Biochemist: The target is a DUF2795 domain-containing protein from Cystobacter: MDDPAGLVLALTQALRGAVFPLSRSQLVWLARENDAAASLLTRLSGLPEGVFASLAEVERALGVQAGEGTPATVPPPPSPNPR

The starting antibody Fv is: VH: EVQLVQSGAEVKKPGESLKISCKGSGYSFPNVIVGWVRQMPGKGLEWMGDINPYNSETTYSEKFKVQVTISADKSISTAYLQWSSLKASDTAMYYCARQIELRGIMVRAGLAYWGQGTLVTVSS VL: DIVMTQTPLSLSVTPGQPASISCRSSQSLSYGGGKAWLHWYLQKPGQSPQLLIYKTKKRFSGVPDRFSGSGSGTDFTLKISRVEAEDVGVYYCSQSLETVPTFGQGTKVEIK

Computed backbone of the complex, before any changes:
């Protein structure tokens, strides 16, 4: 799921029906309702707290986090956002 | 006690403009998608389009995207459906409806609340 | 657009008997399970449509438990376990997946 194109597709499917803006917890809830994979739910849970105005904002936050390398040995909240 | 109250019936001639309204109450209007559904006499339901009043983003059925304009004025909790030039084939009942709200999230998960309908008759 | 096809288009039922309405979509409505974005509406004579079932099988507030929904993928069913006189009207299925929402053509239910 670290492939940017595959991640975008998975996000689009997981967030079907979204009406933005959405908070992190609302993103996770919606993704779970759409049966998103556990790995994607983990990544979404690791996003910074706050409100996302669009799918593009979520994609950017995950793309930046994918490039930053989150330790994989602990089942963390999804990647923290250093910004 | 969510309510959607639509403007009254209209009798128009071909070529005239028309703007009908749908006023929402009993909920936070800007956070709820409101849509429009057409029902031609004796026919089924046709989804026309909807609007997110928070950001004014509209979505249209391909059939209707050049036929009508959907808008909203969130300061008065009102959505609109508008024609610039009516045709006789626009004679129909028009419903506004809003989506169900799940866990504080607005999704397209079912049109839970419907207005009473606005009958539009277009005849020469 | 996703085409929704209902069968039958008309149904005449003796009061107290069950009724079943089928809805088929032109493409899958499931996102990996049985929770598809498929909804059922009833339009009683002279009234606005009302939501009965959302997301395949969830009853909306105030809907009697004689109404139930099921299905997955492309095939969905609305069942009325015991039809009552107040259940007459036209039933519509609808999808609201990421494509443009669409309705089935309707199933008229009458009491005979």

All structures and binding effects here are computed, and only experiments could confirm them.

Numbering each chain sequentially, what does light-chain L97F in CDR-L3 do?

Structural biologist: The starting design has no reliable placement on the target, so the leucine's partners are unknown. The mutation is computed to be neutral and is not kept. The phenylalanine rests against target R16 and hydrogen-bonds to it through the backbone, without evident benefit.

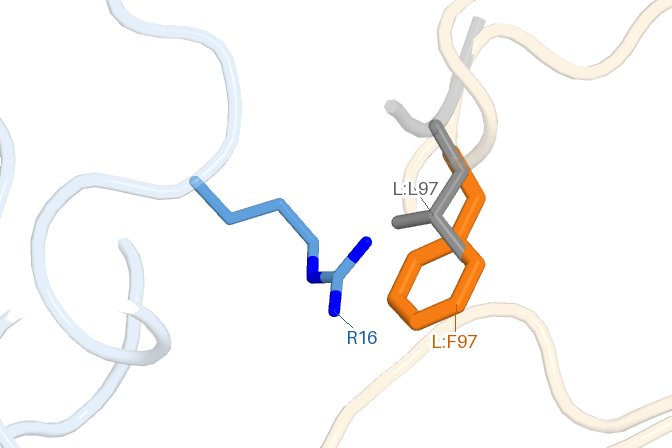
Light-chain L97F beside target R16, with the old side chain gray, the new one orange and the target blue. Only one of the repeated predictions is pictured each time, with dashes for its possible hydrogen bonds; the text goes by what most predictions agree on, which may be fewer bonds.

Biochemist: What about light-chain Y31L in CDR-L1?

Structural biologist: The tyrosine's contacts are equally uncertain. This candidate comes out about level with the baseline, which stands. Leucine lies against target Q13, but that apparently adds little.

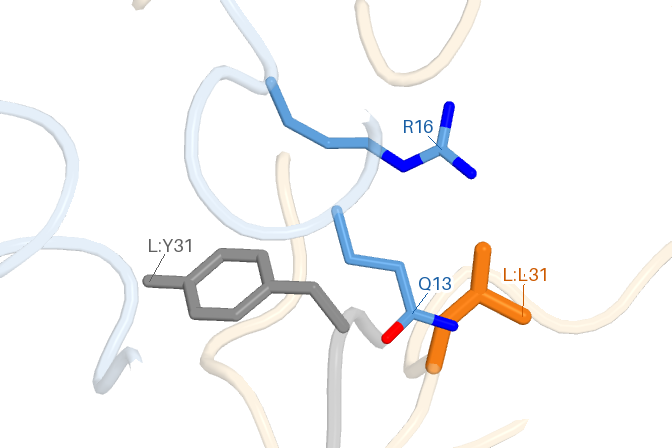
Light-chain Y31L with target Q13 and R16.

Biochemist: And heavy-chain I33W, I105V and V107M together?

Structural biologist: The first is in CDR-H1 and the others in CDR-H3, none with known partners. The computed result is essentially unchanged, so they are dropped. Docking remains uncertain, leaving no contacts to interpret.

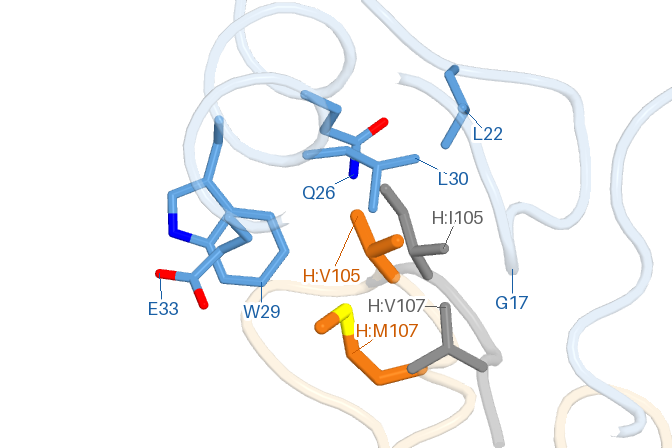
Heavy-chain I105V and V107M with target G17, Q26 and W29.

Biochemist: How do light-chain Y31L, K55D and L97Q fare?

Structural biologist: They span all three light-chain loops, again without established contacts. The combination is computed to be unfavorable and is discarded. It also lacks a dependable binding mode, so the structure cannot say why.

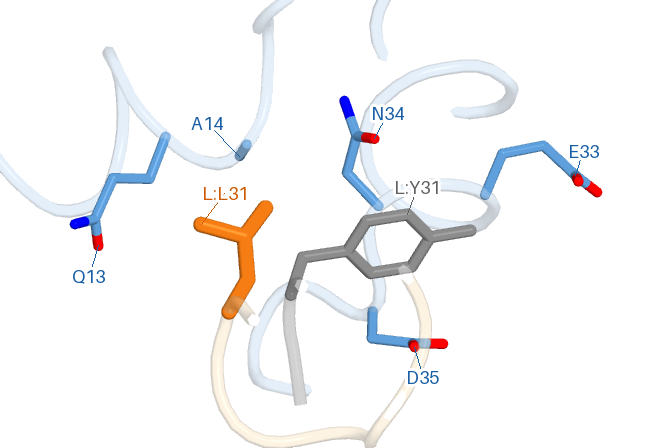
Light-chain Y31L with target Q13, E33, N34 and D35.

Biochemist: What does light-chain E98D do?

Structural biologist: It shortens a CDR-L3 acid whose partners are unknown. The effect is computed to be negligible, and the baseline stays. The charge is preserved and the placement is still unresolved.

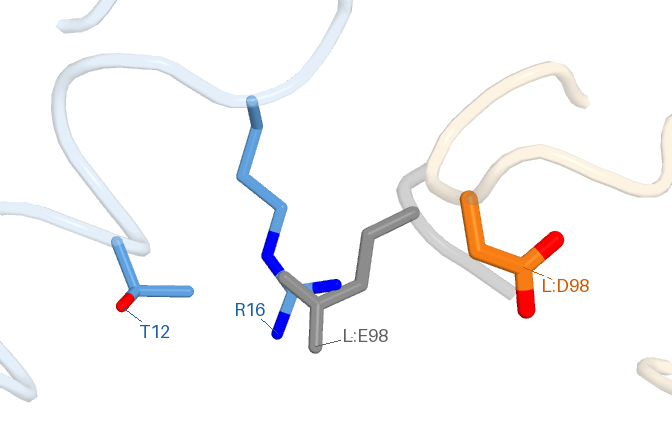
Light-chain E98D with target T12 and R16.

Biochemist: And heavy-chain I33V alone?

Structural biologist: This removes one carbon from an isoleucine with no assignable contacts. It is computed to be favorable and becomes the baseline. The antibody now docks in a defined way, with the valine against target V19. A compact hydrophobic side chain may simply fit that spot better.

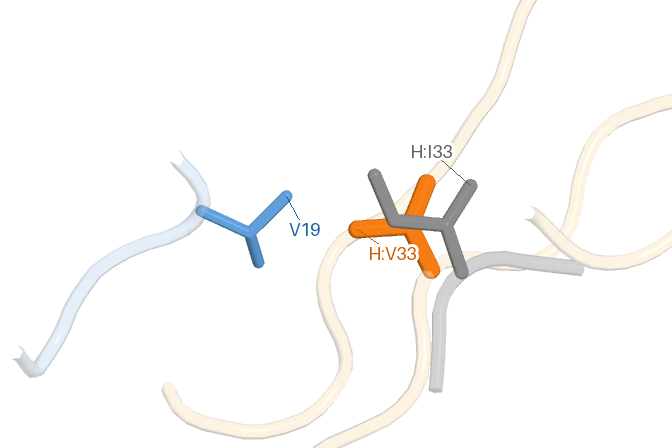
Heavy-chain I33V beside target V19.

Biochemist: From there, what about heavy-chain Y54L and M106F with light-chain Y31L?

Structural biologist: Heavy-chain Y54 lies on target P21, heavy-chain M106 on target V19, and light-chain Y31 on target Q13 and R16. The computed effect is unfavorable, so none is kept. Heavy-chain L54 still meets the proline, but the phenylalanine only grazes target G17 and V19, and light-chain L31 moves to target N34. Heavy-chain R108 also loses its packing against target G17. Looser packing may be responsible, though no mutation can be singled out.

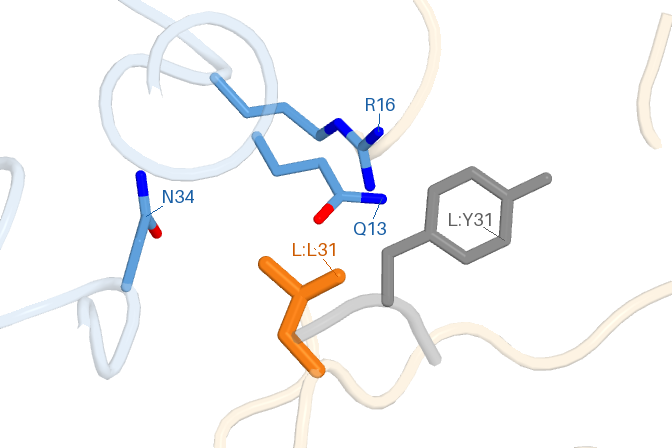
Light-chain Y31L with target Q13, R16 and N34.

Biochemist: What happens with heavy-chain L102F?

Structural biologist: That CDR-H3 leucine sits against target W29. Replacing it is computed to be strongly unfavorable, so leucine stays. The complex loses its defined arrangement, suggesting that a larger, rigid ring fits poorly beside the tryptophan.

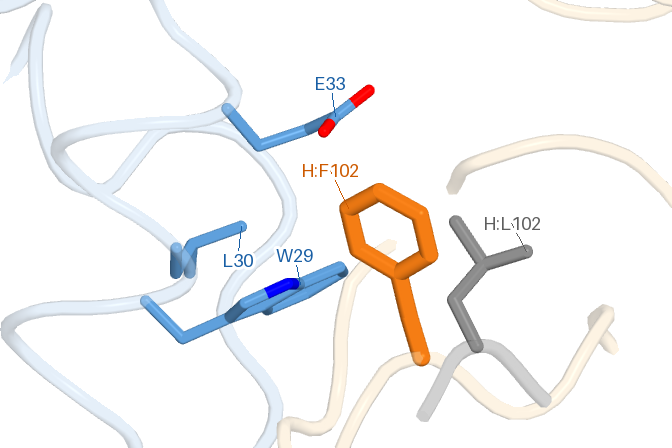
Heavy-chain L102F overlaid on the baseline complex, with target W29, L30 and E33.

Biochemist: How about light-chain Y31D, G32S and L97F?

Structural biologist: The tyrosine contacts target Q13 and R16, the glycine brushes target D35, and the leucine meets target R16 through packing and a backbone hydrogen bond. This candidate is computed to be strongly favorable, and all three mutations enter the baseline. The aspartate keeps the glutamine contact and forms a salt bridge with target R16. The serine has no stable partner, and the phenylalanine repeats the leucine's contacts. The new charge pair is the likeliest explanation, although it is not tested alone.

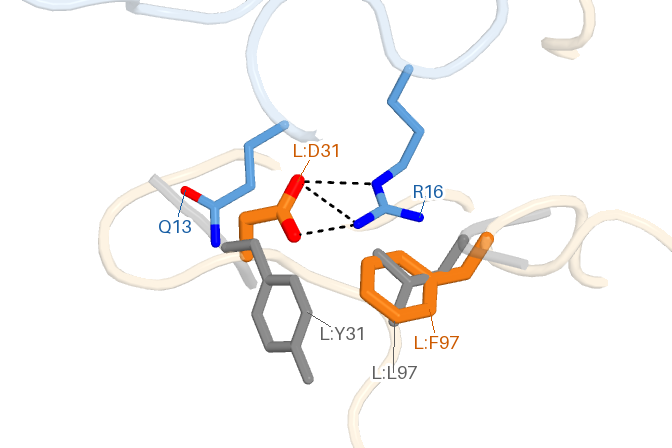
Light-chain Y31D and L97F with target Q13 and R16.

Biochemist: What follows from heavy-chain I105L and R108V with light-chain D31Y?

Structural biologist: The isoleucine rests on target Q26 and W29, the arginine lies against target G17 with a hydrogen bond between their backbones, and the aspartate pairs with target R16. The computed outcome is very unfavorable, and the baseline holds. No trustworthy docking remains. Removing the acid may contribute, but so may either CDR-H3 mutation.

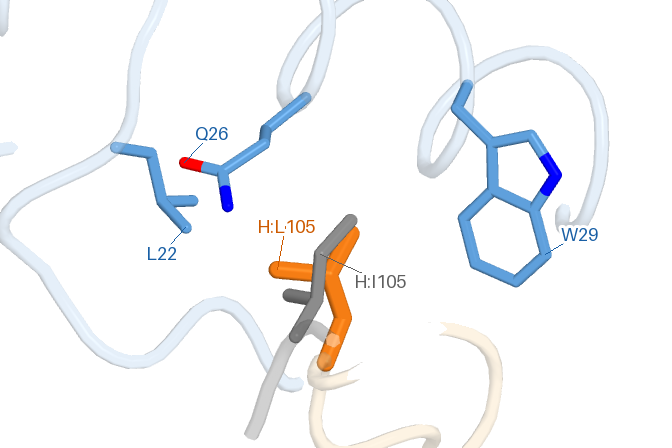
Heavy-chain I105L with target L22, Q26 and W29.

Biochemist: And heavy-chain N31S with light-chain D31S and T99S?

Structural biologist: The asparagine skims target P21, the aspartate engages target Q13 and R16, and the threonine has no lasting contact. This set is computed to be strongly unfavorable and is dropped. Light-chain S31 now hydrogen-bonds to target D35 and the target N34 backbone, while light-chain K35 loses its salt bridge to target D35. CDR-H3 gains backbone hydrogen bonds to target V19 and Q26, but these apparently cannot replace the lost interactions, particularly the pairing with target R16.

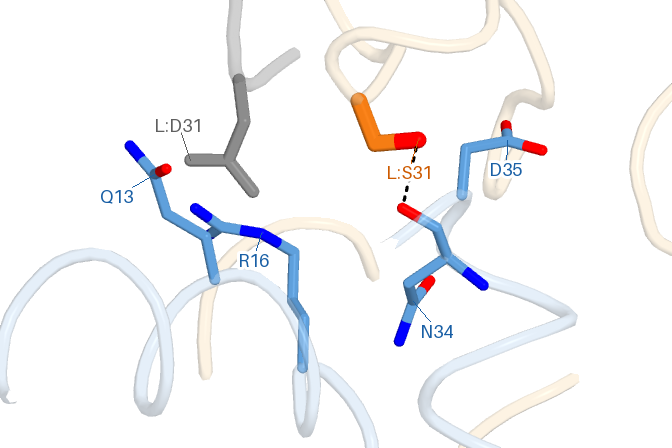
Light-chain D31S with target Q13, R16, N34 and D35.

Biochemist: What about light-chain K35S, K57S and V100P?

Structural biologist: Only the first lysine engages the target, through that salt bridge and a hydrogen bond to the target E33 backbone. The candidate is computed to be neutral and is not adopted. Light-chain S35 hardly reaches target D35, and the other two remain uninvolved, so this salt bridge seems dispensable.

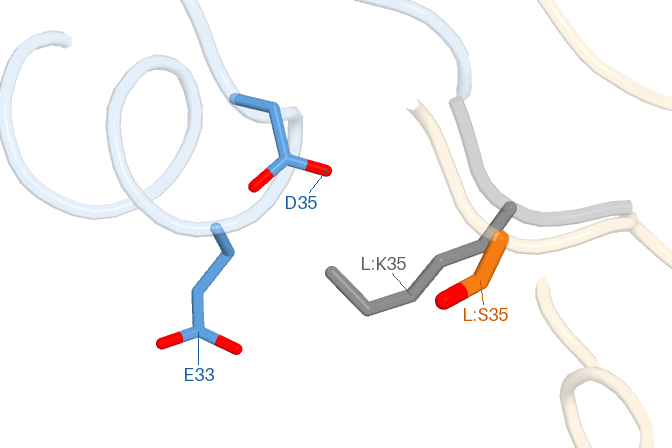
Light-chain K35S with target E33 and D35.

Biochemist: How do light-chain D31S, G33R and W37L compare?

Structural biologist: The aspartate pairs with target R16, the glycine grazes target D35, and the framework tryptophan covers target R16 and G17. Together the mutations are computed to be unfavorable and are set aside. The serine disengages, the arginine leans on target D35, and the leucine reaches only target R16. Light-chain K55 gains a salt bridge to target E33, which probably fails to offset the losses around target R16 and G17.

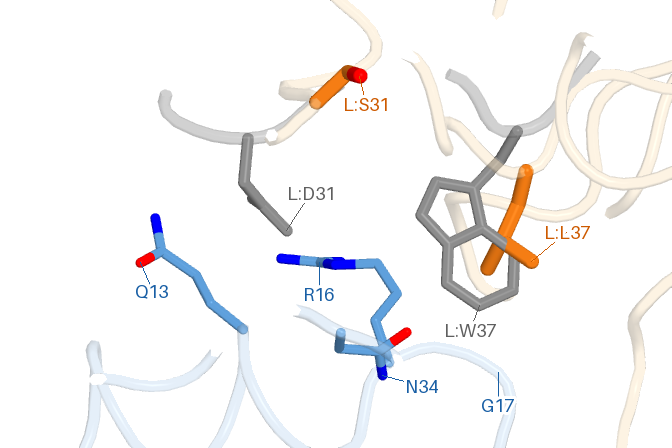
Light-chain W37L and D31S with target Q13, R16, G17 and N34.

Biochemist: And light-chain D31P, G33A and W37R?

Structural biologist: The same original contacts are at stake. The computed result is again unfavorable, leaving the baseline in place. Neither proline nor alanine holds the target, while the arginine hydrogen-bonds to target N34 and the target R16 backbone. Light-chain K55 again pairs with target E33. These polar contacts seem a poor exchange for the acid and the broad aromatic ring.

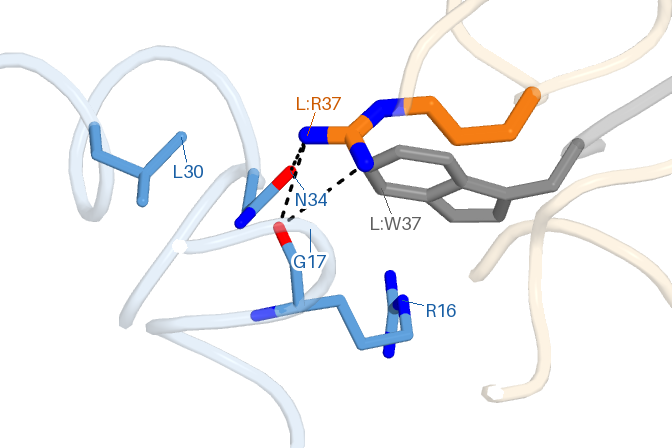
Light-chain W37R with target R16, G17, L30 and N34.

Biochemist: What do light-chain G34R, K35H and F97D give?

Structural biologist: The glycine lightly touches target D35, the lysine bonds to target E33 and D35, and the phenylalanine lies along target R16. They are computed to be markedly unfavorable together, and none carries forward. The new arginine forms a salt bridge with target D35 and the new aspartate one with target R16, but the histidine loses contact. The antibody shifts, and light-chain D31 lets go of target Q13 and R16. The second acid may compete with the first for that arginine.

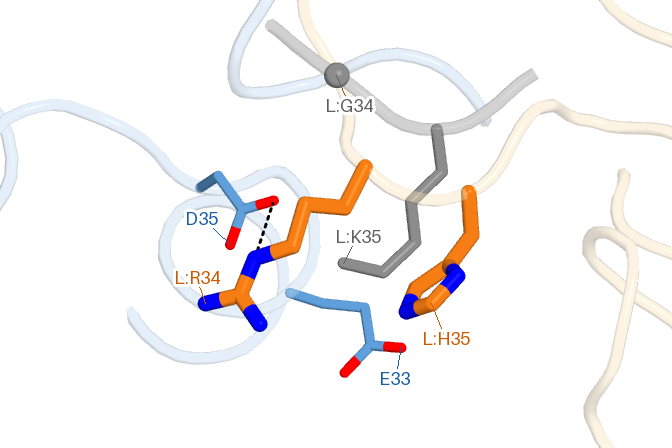
Light-chain G34R and K35H with target E33 and D35.

Biochemist: What does light-chain E98D do on this baseline?

Structural biologist: The glutamate has no persistent partner on the target. The computed effect is neutral, so glutamate stays. Aspartate finds no partner either, which probably explains the indifference.

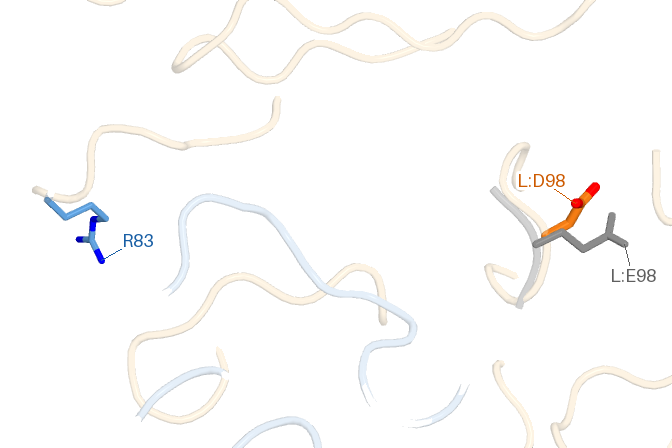
Light-chain E98D with target R83.

Biochemist: And heavy-chain I105M with light-chain D31S and T99L?

Structural biologist: The isoleucine contacts target Q26 and W29, the aspartate target Q13 and R16, and the threonine nothing consistently. This candidate is computed to be unfavorable and is not kept. Methionine additionally reaches target L22, and light-chain K55 pairs with target E33, but the serine only skims target R16 and N34, and the leucine stays unengaged. Losing the aspartate's salt bridge plausibly outweighs the gains.

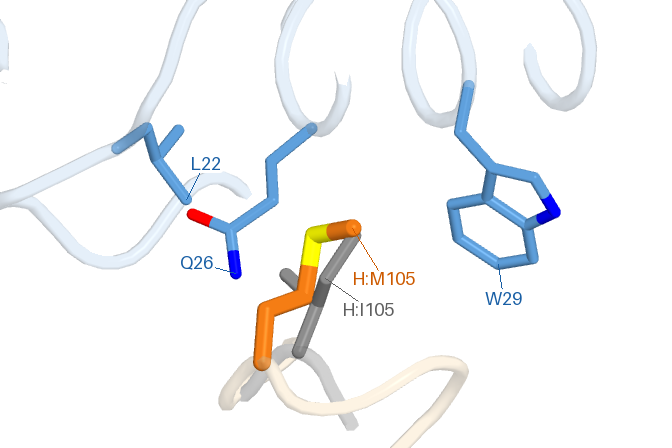
Heavy-chain I105M with target L22, Q26 and W29.

Biochemist: Which design is best overall?

Structural biologist: The one carrying heavy-chain I33V and light-chain Y31D, G32S and L97F. It is computed to be far more favorable than the start, with moderate confidence in its interface. Its sequence is: VH: EVQLVQSGAEVKKPGESLKISCKGSGYSFPNVVVGWVRQMPGKGLEWMGDINPYNSETTYSEKFKVQVTISADKSISTAYLQWSSLKASDTAMYYCARQIELRGIMVRAGLAYWGQGTLVTVSS VL: DIVMTQTPLSLSVTPGQPASISCRSSQSLSDSGGKAWLHWYLQKPGQSPQLLIYKTKKRFSGVPDRFSGSGSGTDFTLKISRVEAEDVGVYYCSQSFETVPTFGQGTKVEIK

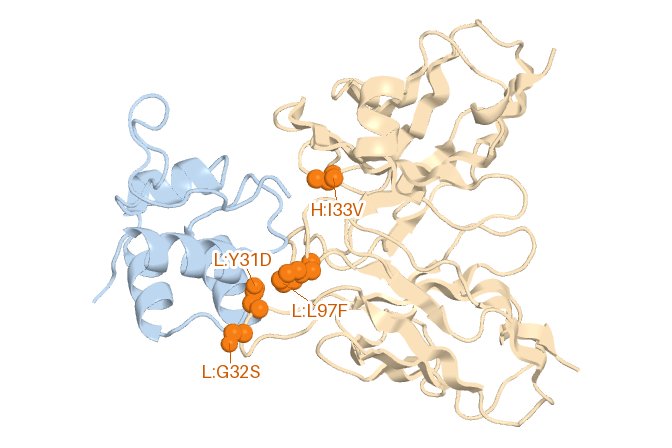
The final complex, with the target pale blue, the antibody pale orange and the mutated side chains as orange spheres.

Biochemist: So what does this target want from a binder?

Structural biologist: The predictions favor surrounding target R16 with an aspartate at light-chain 31, a tryptophan at light-chain 37 and a hydrophobic residue at light-chain 97. Every candidate that gives up that aspartate is computed to be unfavorable, though each carries other mutations too.

They also favor close-fitting nonpolar side chains: heavy-chain V33 and M106 against target V19, and heavy-chain L102 and I105 against target W29. Single mutations support the valine and the leucine. In the model, heavy-chain Y54 covers target P21, heavy-chain N52 and R108 hydrogen-bond to the backbone of target F20 and G17 respectively, and light-chain K58 pairs with target E33.

The predictions argue against phenylalanine at heavy-chain 102 and, less directly, a second acid at light-chain 97. They also discourage trading the contacts at target R16 and G17 for new ones around target E33 to D35.